A site that mixes greasy side chains with charged ones poses a chemical problem: a binder must cover the nonpolar surface without stranding a charge away from water. The target here, a SnoaL-like domain-containing protein from Actinomycetes, offered such a mixture to an antibody Fv. Every structure and effect described below came from computation, not measurement.

Target sequence: MTQEELLAVANAYVECYNSDDLATMKTLMSEDVEVTHHNRGVHRIGRDIVFAGKEGAAAVIPDKHFRDRRRIVAFDDVVLIEHTWAATAKADMPGFAKAGESIELELCTVMTIQDGKIVKYDDYG

Starting Fv: VH: EVQLVESGGGLVRPGRSLRLSCTVSGFTLSFLAISWVRQAPGKGLEWISFISTKQFGGTKEYAASVKGRFTISRDDSKNIAYLQMNSLKTEDTAVYYCTRFANDIDSGGFSYFDDVWGQGTTVTVSS VL: DIQMTQSPSSLSASVGDRVTITCRTSQDIYIFLAWYQQKPGKAPKLLIFDAKVLQTGVPSRFSGSGSGTVFTLTISSLQPEDFAAYYCQQHFFGVTTFGQGTRLEIK

Predicted structure:
């Protein structure tokens, strides 16, 4: 894939995430996608597993989004994004926030993209 | 792989104190939230305390049954979390487990669960 | 606090049986429910989180379902190693709460 094609997939994913378009977001991931949050020890394999919990998140952090993108780079089959993940808690979130408080995470997101689909998703931060 | 090992349990008289340790290996404690869960003989599981990561302020929570008597803490440089148990009562007799309190907030949705458990350490409070 | 009630409190079953355990909550917890297995003398083991997602390494005969206030754990064909205690848990809304447990014994 060209760098332009890689960036298009990564940007589409972020746009769908920010608009809560789960149906389109699923089409951007492979069935056997591997998702890892390295600093949190979270590792999941399979698109169905990755998407299983997303409906519940809308009740607590409906405004979850990526913002303040500082860098996006495509090379080989990879896209790297430096950005902020943010949300406002609608309920107490143990260990994160009280209801009404803002949450922000500074992330480096690395997507491996093959045949127009995300096959590996790595978050650092 | 992440492993948690509890230590410091034993037999104590009511009114005394014990300090439990949860030693973490296979991962850096500074990235983990830690819970303590206990189980009295023949009874079910009872969550008793939680401490978040430094990134989220190191916030501490306690069950009503132990609040004011127990203090959770962490020493990330040593990869050890602690539970200081003061003013022990006979109803505190239990196996005490430390757990990794996992969360997934930014890609797979939003989840909380205790995915790694130690083998437990036994505290017996009797006269 | 959210009240978590499991039913039945105990049951006897044979190898090969289909077993269903129910967890009811006093208020809506959406999908934020986990299931744990505990064998005698051992630490609990996570089976299912977010109501229906199997933890890595858990056999496919285990499944979870439900949302809101009623949740089920199903074992489709009981194996000898499945005789254990089972607990539901929520830790998203307020103080973390476990159900009282269900003992599954061999008939």
């Amino acid at each position: 894939m060209t760098q332009e094609e890689l960036l298009a997939v990564a940007n589409a994913y972020v746009e769908c995430y920010n608009s809560d378009d789960l149906a389109t977001m699923k089409t951007l991931m492979s069935e056997d996608v591997e998702v890892t949050h390295h600093n949190r020890g979270v590792h999941r394999i399979g698109r169905d597993i990755v998407f299983a919990g997303k409906e519940g998140a809308a009740a607590v952090i409906p405004d979850k989004h990526f913002r303040d993108r500082r860098r996006i780079v495509a090379f080989d089959d990879v896209v790297l994004i430096e950005h902020t993940w943010a949300a406002t808690a609608k309920a107490d979130m143990p260990g994160f926030a009280k209801a009404g408080e803002s949450i922000e995470l500074e992330l480096c997101t690395v997507m491996t993209i093959q045949d127009g689909k995300i096959v590996k998703y790595d978050d650092y931060g | 792989e992440v492993q948690l090992v509890e230590s410091g349990g034993g037999l104590v008289r009511p009114g005394r104190s014990l300090r439990l340790s949860c030693t973490v290996s296979g991962f850096t404690l500074s990235f983990l939230a830690i819970s303590w869960v206990r189980q009295a003989p023949g009874k079910g599981l009872e969550w008793i305390s939680f401490i978040s990561t430094k990134q989220f302020g190191g916030t501490k929570e306690y069950a009503a049954s132990v609040k004011g008597r127990f203090t959770i803490s962490r020493d990330d440089s040593k990869n050890i979390a602690y539970l200081q148990m003061n003013s022990l009562k006979t109803e505190d007799t239990a196996v005490y487990y430390c757990t990794r309190f996992a969360n997934d907030i930014d890609s797979g949705g939003f989840s909380y669960f205790d995915d790694v458990w130690g083998q437990g350490t036994t505290v017996t409070v009797s006269s | 606090d959210i009240q978590m009630t499991q039913s039945p409190s105990s049951l006897s079953a044979s190898v090969g049986d289909r077993v269903t355990i129910t967890c009811r909550t006093s208020q809506d917890i959406y999908i934020f429910l986990a299931w744990y297995q505990q064998k005698p003398g051992k630490a609990p083991k996570l089976l299912i989180f977010d109501a229906k997602v199997l933890q890595t390494g858990v056999p496919s005969r285990f499944s979870g379902s439900g949302s809101g206030t009623v949740f089920t754990l199903t074992i489709s064909s009981l194996q000898p190693e499945d005789f254990a205690a089972y607990y539901c848990q929520q830790h998203f809304f307020g103080v973390t709460t476990f159900g009282q447990g269900t003992r599954l014994e061999i008939k």

Binder residues are marked HC (heavy chain) or LC (light chain), and unmarked residues belong to the target. Numbering is sequential along each chain. Each mutant was built on and compared with the parent, meaning the best design up to that point.

## Mutant 1

According to the prediction, the mutant carrying HC Arg100Tyr and LC Tyr30Arg bound worse than the parent. HC Arg100 had only grazed Gly41, and the tyrosine hydrogen-bonded to the Arg40 backbone. At LC 30, however, arginine gave up most of the ring's packing on Ala59. The binder also shifted, breaking salt bridges to Arg44 and Lys98, which may have outweighed the new bond. The parent was retained.

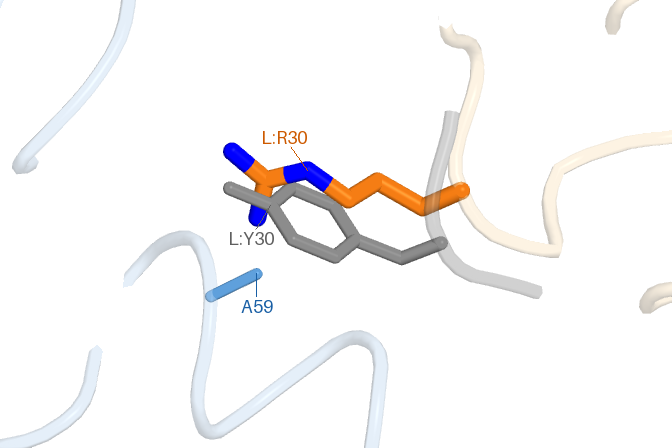
LC Tyr30Arg beside Ala59, with the old side chain gray, the new one orange and target residues blue. Here and below, any dashes link polar atoms that lie close in one sampled model; the text goes by what most predictions agree on, which may be fewer bonds.

## Mutant 2

HC Phe56Arg with LC Gly94Tyr greatly weakened predicted binding and was discarded. HC Phe56, in CDR-H2, had lain against Arg40, Gly95, Phe96 and Leu105, whereas arginine kept only Phe96. LC 94 merely brushed Pro94 before and after. A likely cost was trading an aromatic ring for a positive charge on a largely nonpolar patch bordered by Arg40.

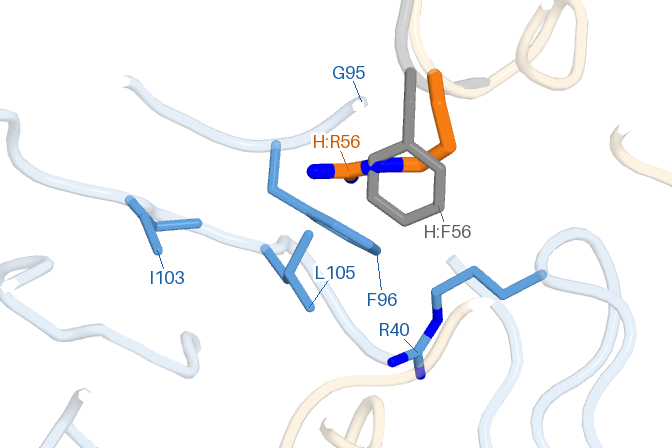
HC Phe56Arg near Arg40, Gly95, Phe96 and Leu105, with the old binder laid onto the new pose.

## Mutant 3

On this prediction, HC Asn103Ile, Asp106Ser, Gly109Arg and Tyr112Phe together made binding about the same, so the parent stood. All lay in CDR-H3. HC Ser106 kept the hydrogen bond to His37 and removed a negative charge near Asp123, but lost some packing. HC Arg109 bonded to the Ile49 and Val50 backbone while bringing a like charge toward Arg44. HC Ile103 loosened contact with Phe96, and HC Phe112 lacked the hydroxyl that had bonded to Pro94. Gains and losses may have cancelled.

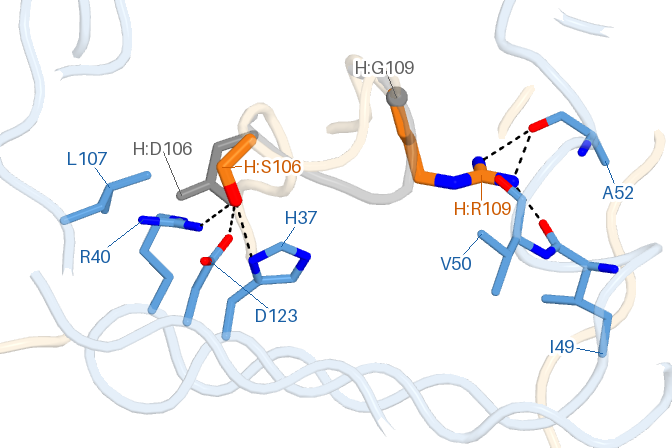
HC Asp106Ser and Gly109Arg among His37, Ile49, Val50 and Asp123.

## Mutant 4

The mutant with HC Ser107Gly and LC Gly94Trp was predicted to bind better than the parent, and replaced it. HC Gly107 lost the serine's packing on Tyr121, but kept its backbone hydrogen bond to Lys54 and added one to Tyr13. In CDR-L3, where glycine had hardly reached Pro94, the broad indole of LC Trp94 covered Met93, Pro94 and Gly95. Covering this loop plausibly helped, although neither edit was tested alone.

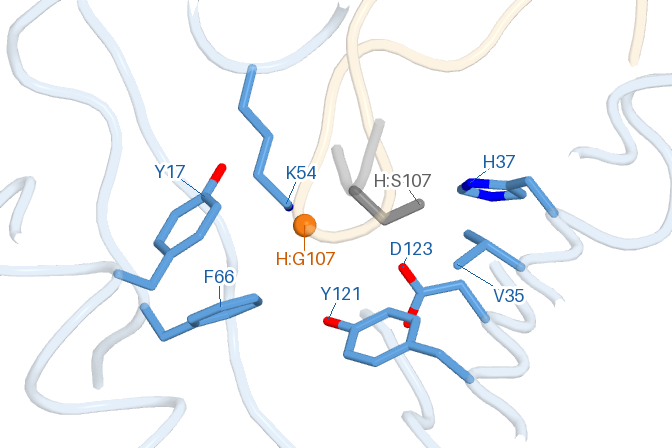
HC Ser107Gly near Tyr17, His37, Lys54 and Tyr121.

## Mutant 5

HC Asp104Thr with Gly108Glu weakened modelled binding, and neither was kept. HC Thr104 still rested on Val42 but could not form the aspartate's salt bridge to Arg44. HC Glu108 took over that bridge and pressed against Lys54. Because the glycine had sat close to Val35, Val50 and Asp123, a carboxylate there may have paid more for leaving water than the bridge returned.

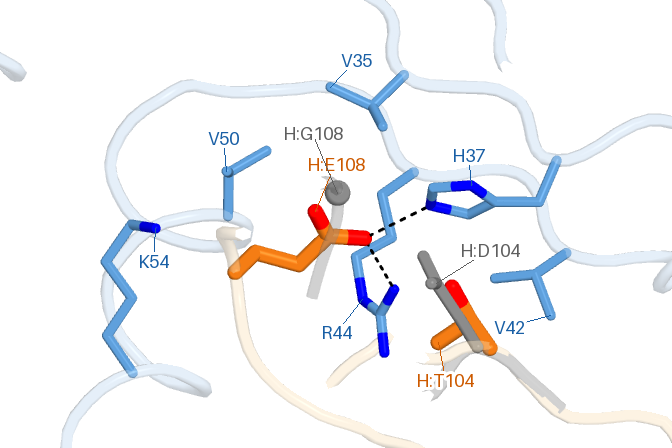
HC Gly108Glu and Asp104Thr near Val42, Arg44 and Lys54, with the old binder laid onto the new pose.

## Mutant 6

Combining HC Gln55Tyr, Asn103Asp and Asp104His with LC Phe49Thr made predicted binding much weaker, and the parent remained. HC Asp103 formed a salt bridge to Arg40 in place of the asparagine's side-chain and backbone hydrogen bonds. HC His104 stayed on Val42 but lost the bridge to Arg44. HC 55 and LC 49 went from faint contact to none that persisted. The new ion pair apparently could not offset these losses.

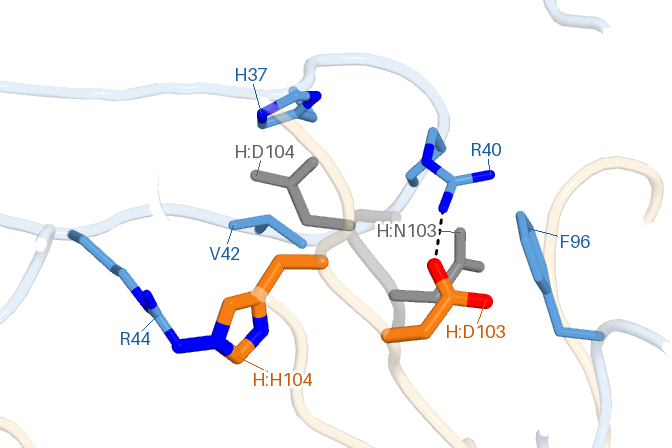
HC Asp104His and Asn103Asp beside Arg40, Val42, Arg44 and Phe96.

## Mutant 7

According to the prediction, the LC Ile31Thr and Phe93Thr mutant bound better, and it became the parent. In CDR-L1, the isoleucine had skimmed Ala52 and Gly53, whereas threonine settled against the helical Glu55. Nearby, LC Asp50 gained packing on Ala52 and a hydrogen bond to the Gly53 backbone. LC 93 remained marginal to Pro94. Smaller, more polar side chains may have let the light chain sit more closely.

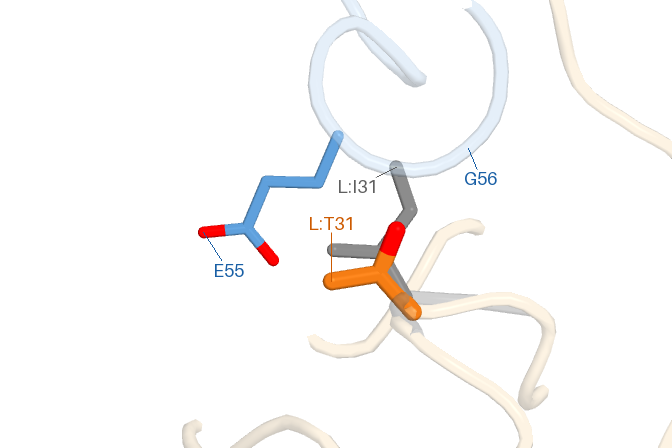
LC Ile31Thr beside Glu55 and Gly56, with the old binder laid onto the new pose.

## Mutant 8

HC Phe101Ile with Gly108Asp reduced predicted affinity and was set aside. HC Ile101 lost the ring's contact with Pro94. HC Asp108 reached much more than glycine had, hydrogen-bonding to Tyr13, touching Val50 and forming a salt bridge with Lys54. Elsewhere, HC Phe27 and Arg100 let go of Gly41. An acid at HC 108 had again accompanied a decline, suggesting that this tight position disfavored one, though other edits clouded both cases.

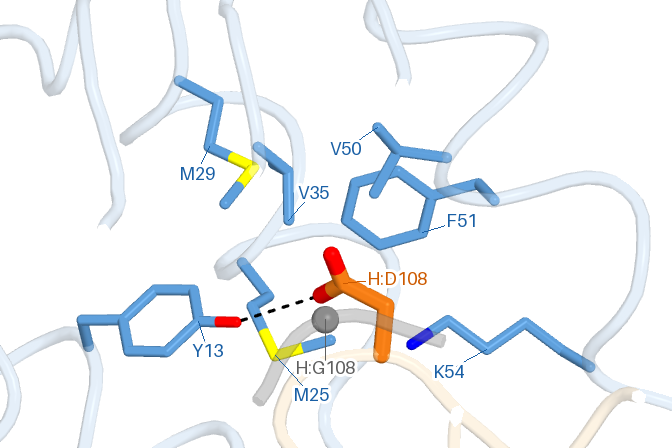
HC Gly108Asp among Tyr13, Val50, Phe51 and Lys54.

## Mutant 9

HC Asp106Asn together with LC Thr31Tyr, Asp50Tyr and Trp94Lys made computed binding far weaker, so all were dropped. HC Asn106 exchanged a salt bridge with Arg40 for a hydrogen bond, and bonded to Asp123 instead of repelling it. The light chain fared badly: LC Tyr31 left Glu55, LC Tyr50 lost the bond to Gly53, and LC Lys94 surrendered nearly all of the tryptophan's hold between Asp92 and Lys98. These losses probably dominated.

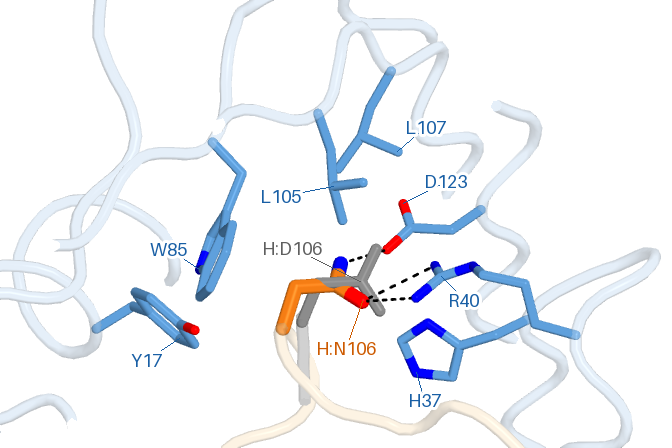
HC Asp106Asn among Tyr17, His37, Arg40, Trp85 and Asp123.

## Mutant 10

The mutant bearing HC Phe27Tyr, Thr59Ile, Ile105Phe and Gly107Pro was predicted to bind much like the parent, which stayed. HC Tyr27 added hydrogen bonds to the His38 and Gly41 backbone, while HC Ile59 lost a faint contact with Lys98. HC Phe105 added Arg40 to its neighbors Trp85 and Phe96, and HC Pro107 nestled against Tyr13, Met29, Val35 and Val50. Hydrogen bonds lost by HC Asn103 and LC Trp94 may have offset this extra packing.

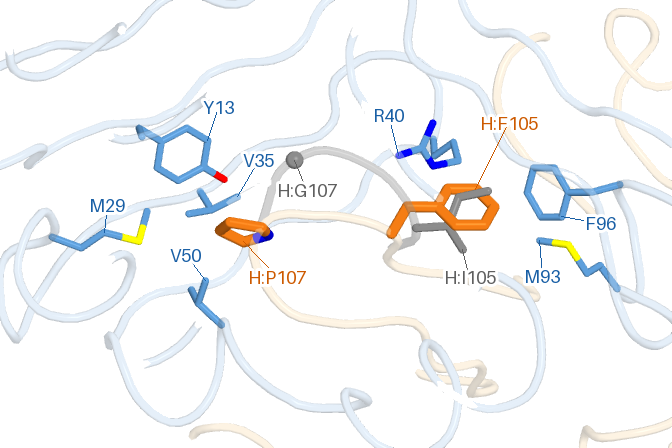
HC Ile105Phe and Gly107Pro among Tyr13, Val35, Arg40, Val50 and Phe96.

## Mutant 11

HC Asp106Ser with LC Tyr30Leu strengthened predicted binding, and both were carried forward. HC Asp106 had bonded to His37 and paired with Arg40, but lay among Trp85, Leu105 and Leu107, close to the like-charged Asp123. Serine kept a hydrogen bond to Arg40 and contact with Trp85. LC Leu30 touched Ala59 more lightly than tyrosine had. Since contacts were lost overall, relief of an enclosed, repelled charge was a plausible explanation, although the same serine had brought no net gain alongside the other edits of mutant 3.

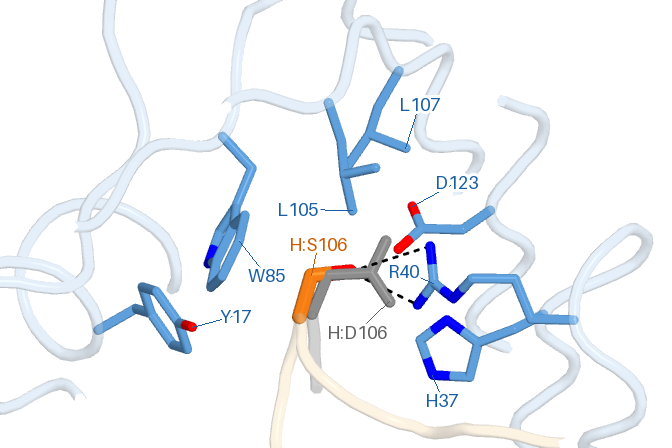
HC Asp106Ser among His37, Arg40, Trp85, Leu105 and Asp123.

## Mutant 12

On this prediction, HC Thr28Pro and Ile105Phe made binding weaker, leaving the parent in place. HC 28 had no lasting target contact in either form. HC Phe105 kept the isoleucine's packing on Trp85, Phe96 and Leu105 and added Arg40, while HC Phe110 slipped off Gly56. The contacts did not clearly explain the decline.

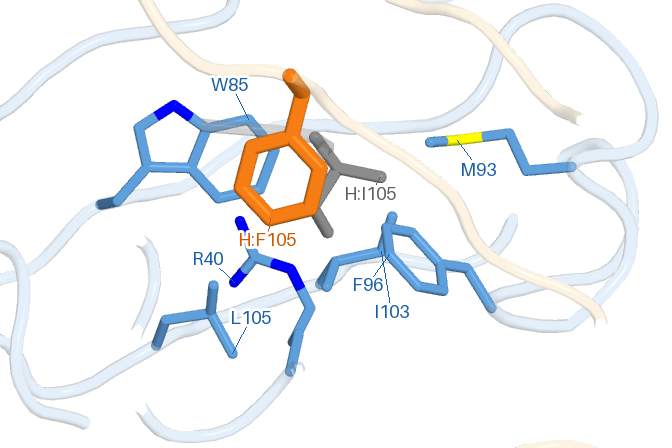
HC Ile105Phe beside Arg40, Trp85, Phe96 and Leu105.

## Mutant 13

The mutant with HC Phe31Tyr, Arg100Glu, Asn103Asp and Ser106Asp was predicted to bind far worse than the parent and was not kept. HC 31 stayed on Asn39, and HC 100 remained peripheral. Both aspartates formed salt bridges with Arg40, but HC 103 lost its backbone hydrogen bond there and HC 106 again faced Asp123. Three new carboxylates gathered around one arginine probably repelled one another.

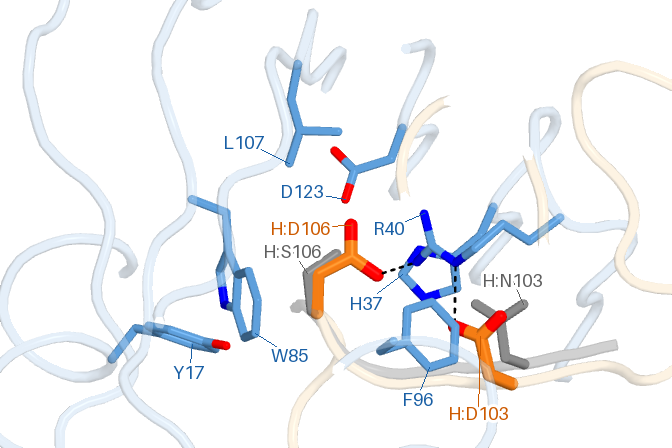
HC Ser106Asp and Asn103Asp around His37, Arg40, Phe96 and Asp123.

## Mutant 14

HC Ala33Asp with Gln55Arg left predicted binding essentially unchanged, and the parent stood. HC Asp33 came just within reach of Gly95, where alanine had made no stable contact. HC Gln55 had grazed Glu104 and Leu105, and the longer arginine hydrogen-bonded to the Gly125 backbone. A bond at the edge of the site, competing with water, may have been worth little.

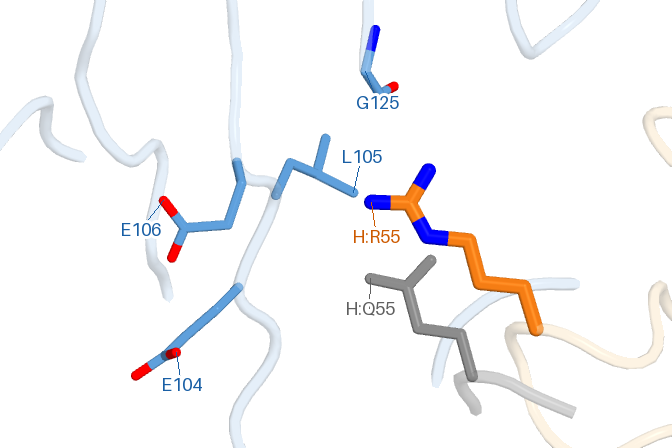
HC Gln55Arg near Glu104, Leu105, Glu106 and Gly125.

## Mutant 15

HC Ala33Asp, Gln55Arg and Phe110Leu with LC Gln55Glu made modelled binding stronger, giving a new parent. The first two behaved as in mutant 14, which pointed to the other two, singly or together. HC Leu110 kept the phenylalanine's packing on Gly56, Ala57, Val60 and Met93, released Ile61, and moved its backbone hydrogen bond from Ala52 to Gly53. LC 55, in CDR-L2, had been out of contact and now formed a salt bridge with Arg44.

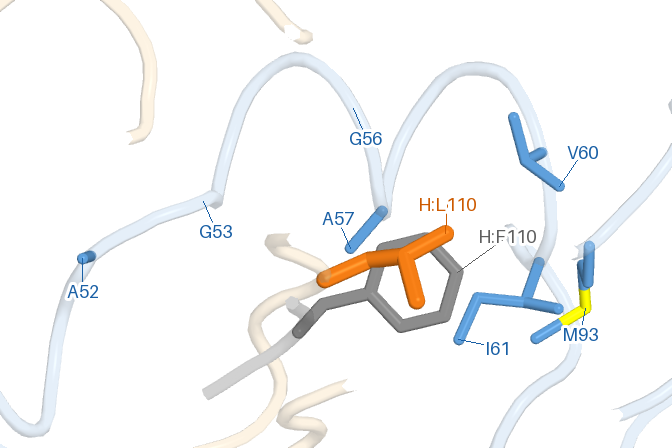
HC Phe110Leu against Gly53, Gly56, Ala57, Val60 and Met93.

## Mutant 16

According to the prediction, the mutant with HC Gly109Tyr and LC Phe32Ala bound far worse, and the parent was retained. Where glycine had barely met the target, HC Tyr109 lodged against Arg44, Val50, Ala52 and Lys54 and bonded to the Ile49 backbone. Its neighbor HC Leu110 lost both Met93 and the bond to Gly53, suggesting that the ring displaced the loop. LC Ala32 was too short to replace the phenylalanine's packing on Gly56 and Val60.

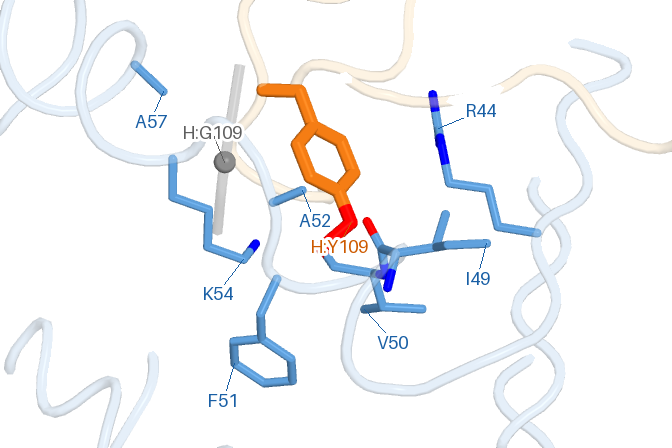
HC Gly109Tyr among Arg44, Ile49, Val50, Ala52 and Lys54.

## What the predictions favored

The best design was mutant 15, which accumulated the edits of mutants 4, 7 and 11 as well as its own. It was predicted to bind far better than the starting Fv, with a confidently modelled interface.

Final Fv: VH: EVQLVESGGGLVRPGRSLRLSCTVSGFTLSFLDISWVRQAPGKGLEWISFISTKRFGGTKEYAASVKGRFTISRDDSKNIAYLQMNSLKTEDTAVYYCTRFANDISGGGLSYFDDVWGQGTTVTVSS VL: DIQMTQSPSSLSASVGDRVTITCRTSQDILTFLAWYQQKPGKAPKLLIFDAKVLETGVPSRFSGSGSGTVFTLTISSLQPEDFAAYYCQQHFTWVTTFGQGTRLEIK

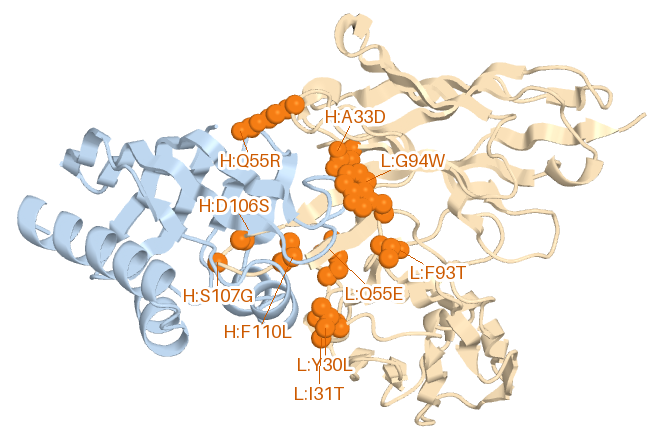
The final complex, with the target pale blue, the binder pale orange and side chains that differ from the start as orange spheres.

Although edits were always tested in groups, the predictions favored broad nonpolar cover of the loop from Asp92 to Lys98, supplied by LC Trp94 and HC Phe56, Phe101 and Tyr112. They favored hydrophobic side chains on the helical face at Gly56 and Val60, as in HC Leu110 and LC Phe32, and a small polar LC Thr31 beside Glu55. At the CDR-H3 tip, HC Ile105 sufficed against Trp85 and Phe96, followed by a small, neutral HC Ser106 and glycines at HC 107 to 109. HC Asn103 and LC Asp50 provided hydrogen bonds to the target backbone, while framework HC Glu61 paired with Lys98 and LC Glu55 with Arg44.

The predictions discouraged crowding acids around Arg40, placing one near Asp123 or at HC 108, and replacing well-packed aromatic rings with charged or tiny side chains. A new salt bridge or a larger side chain was not, by itself, a reliable sign of stronger predicted binding.